Reshaping an antibody interface against a DUF5615 family PIN-like protein

The target is a DUF5615 family PIN-like protein from Alphaproteobacteria, and the sequence used here may be one domain of it. The site spans strands, helices and loops and is rich in charged side chains. The binder is an antibody Fv, numbered sequentially along each chain rather than by an antibody scheme. Binder residues are labelled VH or VL, and all others belong to the target.

Target sequence: MRFAIEACVPAQLAVALRAFGADVTLASGRPGMPDDEVLSGSVSRDRVLITSDKDFGELVFRDGKAAVGVVLIRFDIVFDVLADETAKRILALEGEGRGVFAVLERTSVRIRHMPG

Starting Fv: VH: EVQLQESGPSLVKPSQTLSLTCSVTGDSVTNEHGSWIRKFPGNKLEYMGYIYDDGVTNYHPSLKSRISITRDTSKNQYYLQLNSVTTEDTATYYCASSDDYVWGAGTTVTVSS VL: DIVLTQSPATLSVTPGDSVSLSCRASQSIYSDLHWYQQKSHESPRLLIKYASTLMSGIPSRFSGSGSGTDFTLSINSVETEDFGMYFCQQGRKHPRTFGGGTKLEIK

A model of the two together, with the target as the first chain:
Amino acid sequence: MRFAIEACVPAQLAVALRAFGADVTLASGRPGMPDDEVLSGSVSRDRVLITSDKDFGELVFRDGKAAVGVVLIRFDIVFDVLADETAKRILALEGEGRGVFAVLERTSVRIRHMPG
Amino acid sequence: EVQLQESGPSLVKPSQTLSLTCSVTGDSVTNEHGSWIRKFPGNKLEYMGYIYDDGVTNYHPSLKSRISITRDTSKNQYYLQLNSVTTEDTATYYCASSDDYVWGAGTTVTVSS
Amino acid sequence: DIVLTQSPATLSVTPGDSVSLSCRASQSIYSDLHWYQQKSHESPRLLIKYASTLMSGIPSRFSGSGSGTDFTLSINSVETEDFGMYFCQQGRKHPRTFGGGTKLEIK
């Protein structure tokens, strides 16, 4: 299970994912790094990108940018319990998030397969 | 291109500490995780542990009391320390990066009196 | 720990034969299974990631299949350069574990 987690996602989620056994690196881009560079970096490292930035949907589906997978978090993670629950939901995704664009809401998930 | 090379002693006495170095070229140790894997006589592989890009470590539970994985970002190196070795620690030791996609050449360590 | 059981332990074949190597996991690892080749005096080389994705530079005679608990590495028409050890490895849970290996040797 290989992820890159963007700085806009609370660090508690990275801690939780690692505790459950995922290989998580921090997507340590400079402030203001373009989203296409963030996405291409995750592809070059063979990692599913975890982000809270909704602009990645346009990059993948409108612009046709390649991705290993994307997990978009659409809610605030303010407590360690919610970080643990969110990590479990990510780890239960089809293909461990590979090949999908998953939008996680607090109680639901929407999944689209990557365009071929 | 990422390349890894292990170095250290080929012979260590029982009860001593085994110390190995992994030298990395072609990428920074702050951009990837590093891992240590060993192969015993008889071709059994064991994943010993790794260090993430931010310096956090994860160790095999059976080694947790005697293992230390560290790095020096200025030298671009990973390190393995294994305390209180026995003859059962005789193995070929590998470092790997990019989630085991790239392995070093390996170094054989014999633990013997 | 997730146990990976590889079978057979040894395969003796003639170049040109087609073979299949088995890896079974003690619990579901989804598709988080990877195949390595190790020839004598060399480091392990990743052949296949995530059960079926062939790594760049690996000959197309290699293929992988399976999900859940049962996985297969197939070699279509074995060449002399293919002899050596083959290991499966799971990345689903810590500790990451390897199978016991299959030795592919010349008959």

At the outset, VH faces target Arg2, Arg18, Asp23, Thr25, Leu26, Arg45 and Asp46. VL shares Asp46 and reaches Met1, Gly21, Leu91, Glu96 and Arg98. Each round mutates the working design, the best one so far, and is compared with it. All structures and effects come from computation, not from experiment.

Round 1, VH Asn31Ser + VH Asp53Asn + VL Lys93Arg, is predicted to be advantageous. In CDR-H2, VH Asn53 gives up the aspartate's salt bridge to Arg18 but still lies against Thr25 and hydrogen bonds to the Leu26 backbone, neither of which needs a charge. VH position 31 grazes Arg45 as before, and VL Arg93 brushes Phe20 where the lysine had no lasting partner. A salt bridge also appears between VH Glu32 and Arg47. No single mutation can be credited, and all three enter the working design.

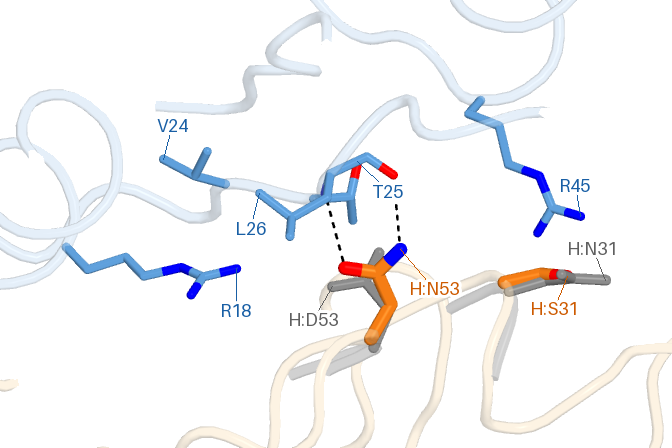
VH Asp53Asn and VH Asn31Ser near target Arg18, Thr25, Leu26 and Arg45, with old side chains in gray, new ones in orange and target residues in blue. Here and below, any dashes link polar atoms that lie close in one sampled model; the text counts only contacts that most of the models share.

Round 2 tests VH His33Ser, which is predicted to be strongly advantageous. This CDR-H1 histidine both pressed against Asp23 and hydrogen bonded to it, whereas serine supplies the hydrogen bond with much less bulk. VL Arg96 gains a hydrogen bond to the Gly21 backbone, while VH Asp99 loses its salt bridge to Arg2 and VL Lys49 fits less closely against Asp46. Since the gain comes despite these losses, a plausible reading is that the ring crowded the space beside Asp23. The serine is carried forward.

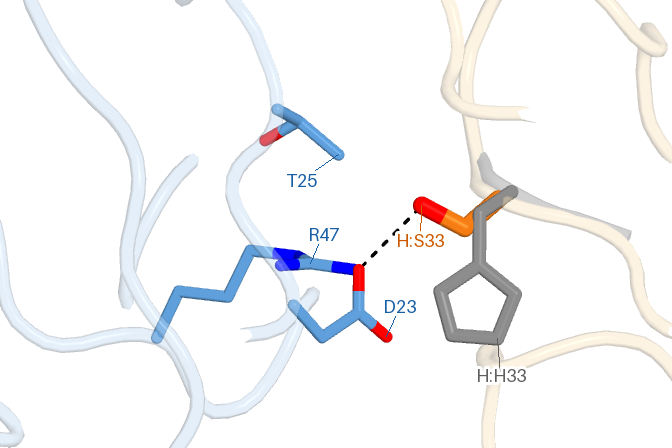
VH His33Ser beside target Asp23, Thr25 and Arg47.

In round 3, VH Ser98Gly is predicted to be tolerated, with no real gain. The CDR-H3 serine hydrogen bonded to Asp23 and, through its backbone, to Arg2. Glycine only skims both. New contacts from VH Tyr50 to Asp23 and from VH Asp99 to Arg2 may compensate. The working design keeps the serine.

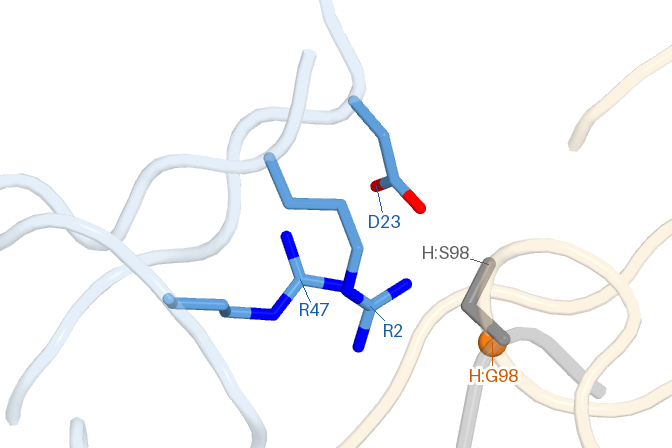
VH Ser98Gly with target Arg2, Asp23 and Arg47.

Round 4 combines VH Glu32Asp + VH Asp99Asn + VL Arg96Gly, and the predicted effect is neutral. The shorter VH Asp32 still pairs with Arg45 and Arg47 and avoids the glutamate's close approach to the negative Asp23. Uncharged VH Asn99 loses a salt bridge to Arg45, and VL Gly96 loses the hydrogen bond to Gly21. Backbone hydrogen bonds shift as well, with VL Gly91 reaching Met1, VL His94 reaching Gly21 and VL Tyr50 releasing Met1. Gains and losses may cancel, and the set is not adopted.

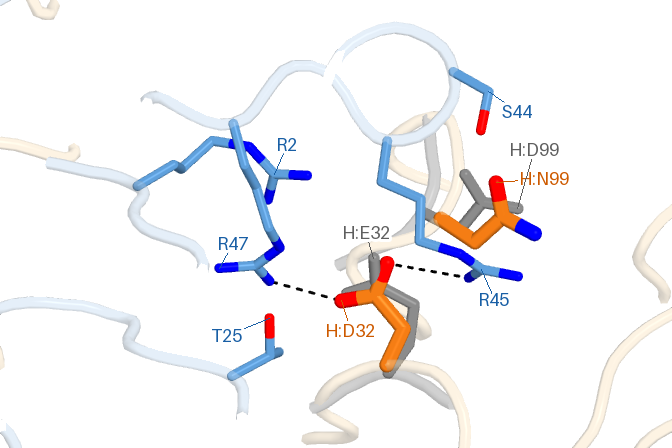
VH Glu32Asp and VH Asp99Asn near target Arg2, Arg45 and Arg47.

VH Ser31Asp, in round 5, is predicted to be tolerated without improving the design. An acid near Arg45 could in principle form a salt bridge, but this one makes only glancing contact, as the serine did. Apart from a new contact between VL Tyr30 and Ala92, little changes. The position seems peripheral, and serine stays.

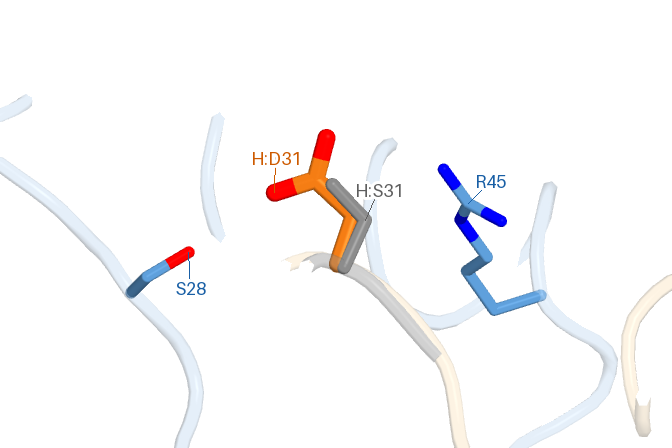
VH Ser31Asp near target Ser28 and Arg45.

Round 6 introduces VL His94Gln + VL Arg96Tyr in CDR-L3, a pair predicted to be advantageous. The histidine made a backbone hydrogen bond with Phe20. Glutamine makes it with Gly21 instead and settles against Gly21 and Asp23, a surface that should suit a flexible polar side chain. VL Tyr96 gives up the arginine's bond to Gly21 and sits loosely near Met1, Arg2 and Asp23.

The heavy chain adjusts too. VH Tyr52 meets Asp23, VH Asn53 meets Leu26 and VH Asp99 regains its salt bridge to Arg2, while VH Glu32 moves away from both Asp23 and Arg45. The benefit cannot be divided between the two mutations, and both join the working design.

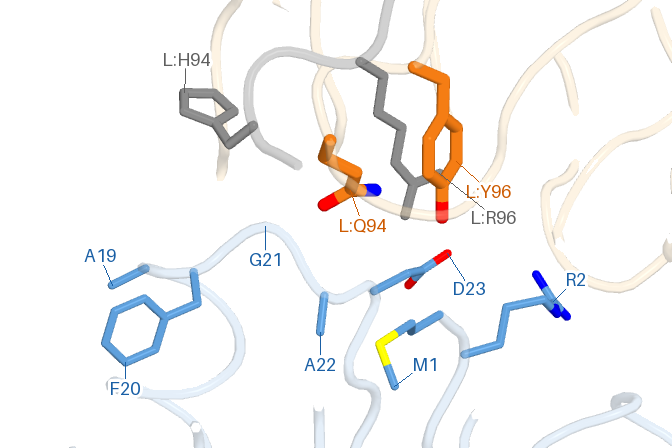
VL His94Gln and VL Arg96Tyr with target Met1, Arg2, Phe20, Gly21 and Asp23.

For round 7, VL Asp32Gly + VL Arg92Gly + VL Arg93Thr is predicted to be severely damaging. VL Arg92 lay against Met1, hydrogen bonded to the Leu91 backbone and formed a salt bridge with Glu96. Glycine retains only the backbone bond to Met1. VL Gly32 loses the aspartate's hydrogen bond to Met1, and VL Thr93 loosens the contact with Gly21. Removing an acid from beside Glu96 and gaining a bond from VL Tyr96 to Asp23 apparently cannot offset stripping this patch of side chains. The set is dropped.

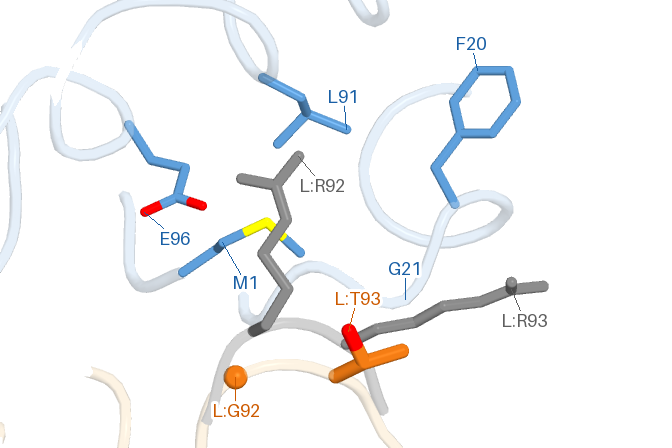
VL Arg92Gly and VL Arg93Thr near target Met1, Gly21, Leu91 and Glu96.

Round 8 applies VH Asp27Glu + VH Tyr52Lys + VH Ser98Asp and is predicted to be strongly damaging. Although VH Glu27 keeps its charge, it no longer pairs with Arg45. VH Lys52 trades the tyrosine's contacts with Arg18 and Asp23 for a salt bridge to Asp23 and a contact with Thr25, but brings positive charge near Arg47. VH Asp98 keeps the backbone bond to Arg2 while placing an acid beside Asp23, and VH Asp99 loses its bridge to Arg45. On such a mixed surface, a new charge can easily meet a repelling neighbour. None of the three is kept.

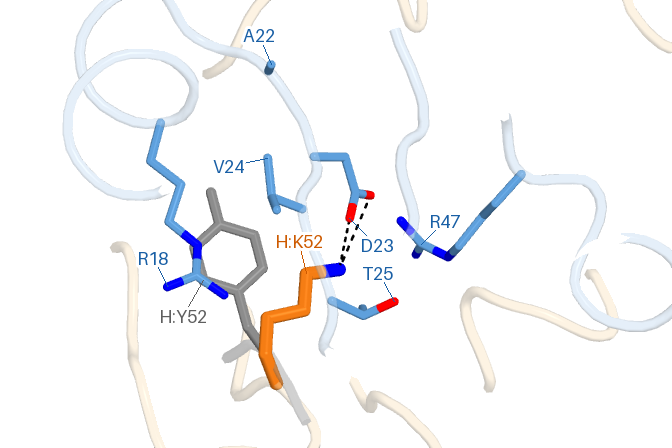
VH Tyr52Lys among target Arg18, Asp23, Thr25 and Arg47.

Round 9 makes a single mutation, VL Gln94Phe, with a strongly damaging predicted effect. Phenylalanine preserves the backbone bond and the contact with Gly21 but loses touch with Asp23. VH Asp99 also loses its salt bridge to Arg45, though VH Ser31 and VH Tyr52 pick up new contacts. These changes only partly explain so large a drop. A rigid nonpolar ring probably suits the surroundings of Asp23 poorly, and glutamine remains.

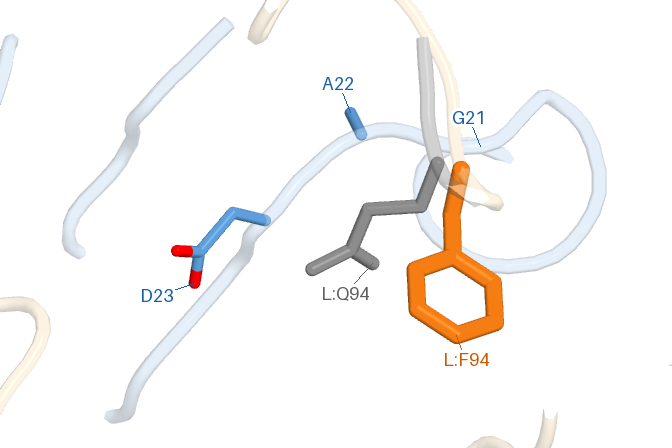
VL Gln94Phe beside target Gly21, Ala22 and Asp23.

In round 10, VH Asp27Gln + VH Asn53Val is predicted to be very damaging. Neutral VH Gln27 loses the salt bridge to Arg45. Valine still touches Thr25 but loses its contact with Leu26, and its side chain cannot hydrogen bond to that backbone as aspartate and asparagine both did. Either loss could be responsible, and the pair is discarded.

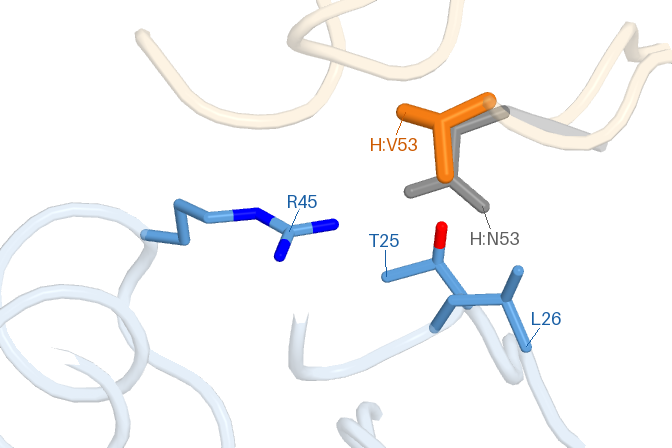
VH Asn53Val with target Thr25, Leu26 and Arg45.

VH Tyr101Glu, the mutation in round 11, is predicted to be damaging. This CDR-H3 tyrosine rested against Asp46 and hydrogen bonded to both Asp46 and Arg2, whereas glutamate finds no stable partner. VH Asp99 loses its bridges to Arg2 and Arg45, although VH Glu32 forms new ones to Arg2 and Arg47. Tyrosine, which is retained, probably fits because its hydroxyl can both donate and accept hydrogen bonds between oppositely charged residues.

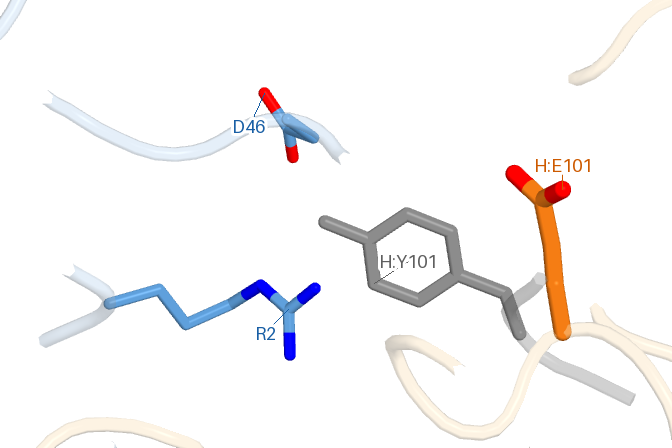
VH Tyr101Glu next to target Arg2 and Asp46.

Round 12 tests VL Tyr50Trp + VL Tyr96Phe, and the prediction is that the pair is damaging. The CDR-L2 tryptophan keeps the tyrosine's contact with Arg98, reaches Arg2 and hydrogen bonds to Asp46. VL Phe96 moves against Asp23, while VL Gln94 loses its contact there. The contacts do not readily explain the outcome, although putting a nonpolar ring against a carboxylate may carry a cost. Both tyrosines stay.

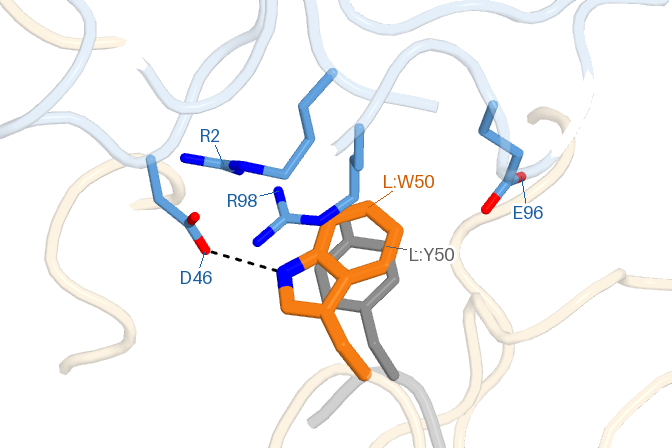
VL Tyr50Trp with target Arg2, Asp46, Glu96 and Arg98.

Round 13, VH Tyr52Asp + VL Asp32Asn, is predicted to be highly damaging. VH Asp52 forms a salt bridge to Arg18, but VH Asp54 loses its own, and the ring that covered Arg18 and Asp23 is gone. VL Asn32 replaces a repulsion with a hydrogen bond to Glu96, yet loses the bond to the Met1 backbone. Contacts from VH Asp99 to Arg45 and from VL Gln94 to Asp23 also disappear. The new pairings seem not to repay what they displace, and the working design is unchanged.

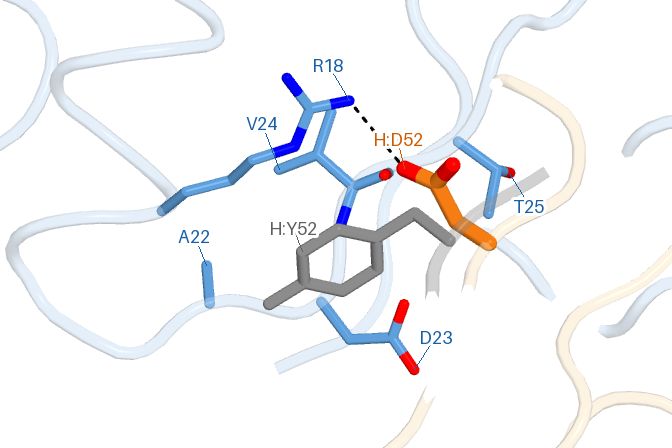
VH Tyr52Asp facing target Arg18, Asp23 and Thr25.

In round 14, VH Ser33Thr + VH Tyr101Lys + VL Arg93Gly is predicted to be severely damaging. VH Ser33 by now sits only lightly against Asp23, and threonine both hydrogen bonds to that residue and presses on it, much as the histidine did. VH Lys101 loses the tyrosine's hold on Arg2 and Asp46, and VL Gly93 merely brushes Gly21. VH Ser98 also releases Arg2, and VH Glu32 replaces VH Asp99 at Arg45. Renewed crowding and the missing tyrosine may both contribute. The set is not carried forward.

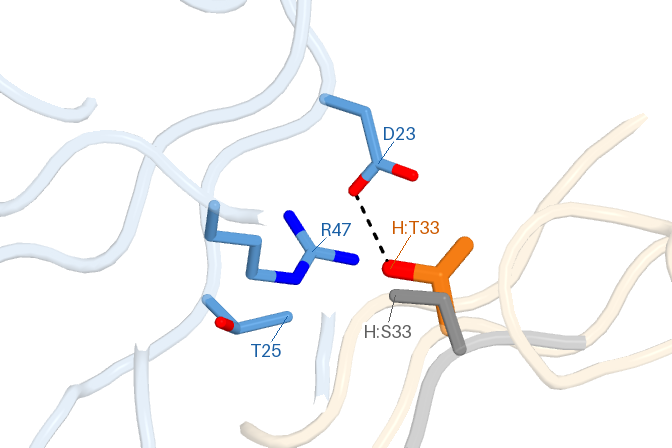
VH Ser33Thr near target Asp23, Thr25 and Arg47.

Round 15 combines VH Tyr52Glu + VH Tyr101Ile + VL Tyr96Leu and is predicted to be strongly damaging. The complex cannot be modelled reliably, so the new contacts are unknown. The mutations remove one ring from Arg18 and Asp23, another from Arg2 and Asp46, and a third with only light contacts. Losing the first two together is a plausible cause, and all three tyrosines are kept.

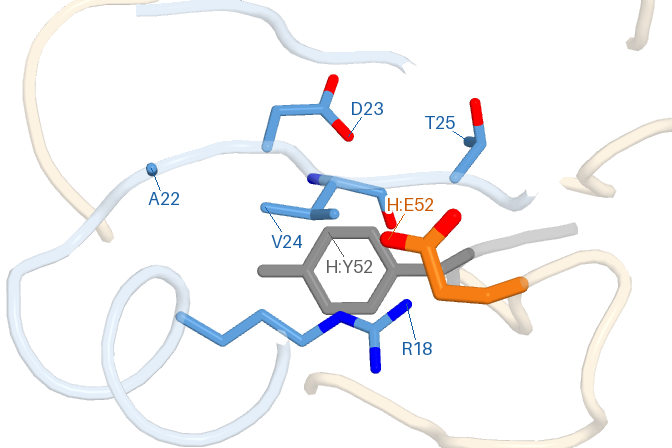
VH Tyr52Glu with target Arg18, Ala22, Asp23 and Thr25.

For round 16, VH Ser33Phe + VL Arg92Tyr + VL Gln94Glu is predicted to be very damaging. No trustworthy placement of the Fv emerges, so any explanation rests on the earlier contacts. Phenylalanine would restore bulk beside Asp23, tyrosine could not replace the salt bridge to Glu96, and glutamate would put a negative charge against Asp23. The set is dropped.

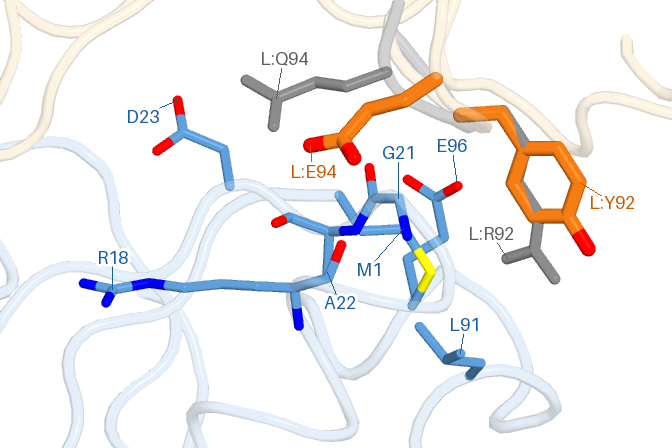
VL Arg92Tyr and VL Gln94Glu, with the variant overlaid on the earlier design's pose, near target Met1, Gly21, Asp23 and Glu96.

Round 17 pairs VH Ser98Arg + VH Tyr101Glu, with a severely damaging predicted result. Here too the binding geometry is uncertain. VH Tyr101Glu alone was less harmful, which suggests that the arginine adds to the damage. It would put a long positive side chain where serine's backbone bonded to the positive Arg2. Neither mutation is adopted.

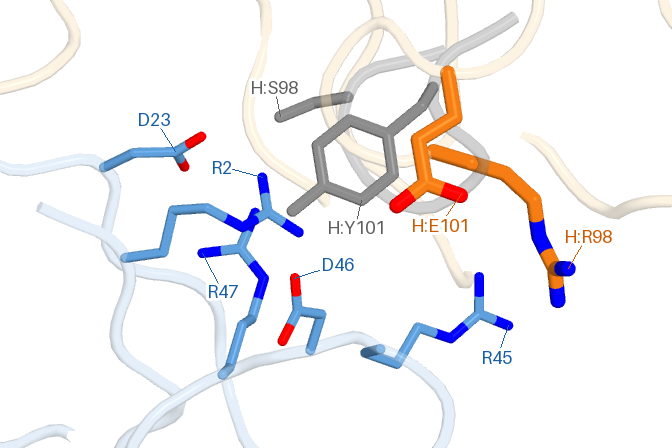
VH Ser98Arg and VH Tyr101Glu, with the variant overlaid on the earlier design's pose, near target Arg2, Asp23, Arg45 and Asp46.

The best design overall is the one from round 6, carrying VH Asn31Ser + VH His33Ser + VH Asp53Asn + VL Lys93Arg + VL His94Gln + VL Arg96Tyr. It is predicted to be far better than the starting Fv, and its interface is modelled with confidence.

Final Fv: VH: EVQLQESGPSLVKPSQTLSLTCSVTGDSVTSESGSWIRKFPGNKLEYMGYIYNDGVTNYHPSLKSRISITRDTSKNQYYLQLNSVTTEDTATYYCASSDDYVWGAGTTVTVSS VL: DIVLTQSPATLSVTPGDSVSLSCRASQSIYSDLHWYQQKSHESPRLLIKYASTLMSGIPSRFSGSGSGTDFTLSINSVETEDFGMYFCQQGRRQPYTFGGGTKLEIK

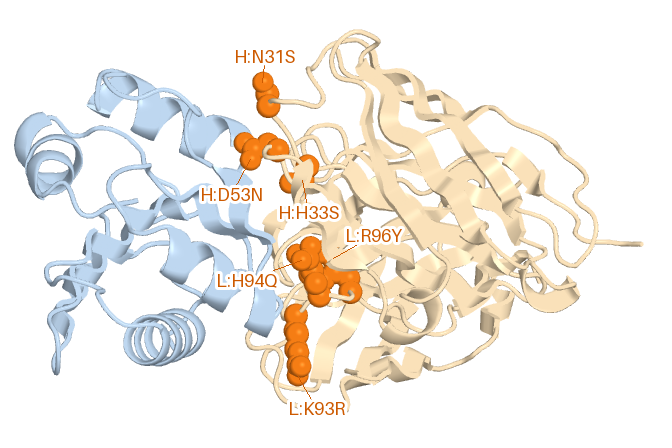
The whole final complex, with the target in pale blue, the binder in pale orange and side chains that differ from the start as orange spheres.

Against this target, the predictions favor a small serine at VH position 33 and a flexible, uncharged glutamine at VL position 94, both near Asp23, along with a tyrosine at VH position 101 linking Arg2 and Asp46. Single mutations support these three choices. Combined mutations suggest keeping the VH Tyr52 ring over Arg18 and Asp23, a hydrogen-bonding side chain at VH position 53 for the Leu26 backbone, and VL Asp32 and VL Arg92 around Met1, with the arginine also reaching Leu91 and Glu96. In the final model, acids engage the target's arginines: VH Asp27 pairs with Arg45, VH Asp54 with Arg18, and VH Asp99 with Arg2, Arg45 and Arg47. VH position 31 appears permissive, and VH position 98 accepts serine or glycine.

The predictions disfavor bulky rings at VH position 33 and VL position 94, charges placed beside like charges, and trading the well-seated VH tyrosines for charged side chains. Near Asp23 in particular, a modest polar residue that fits appears to be worth more than extra contact.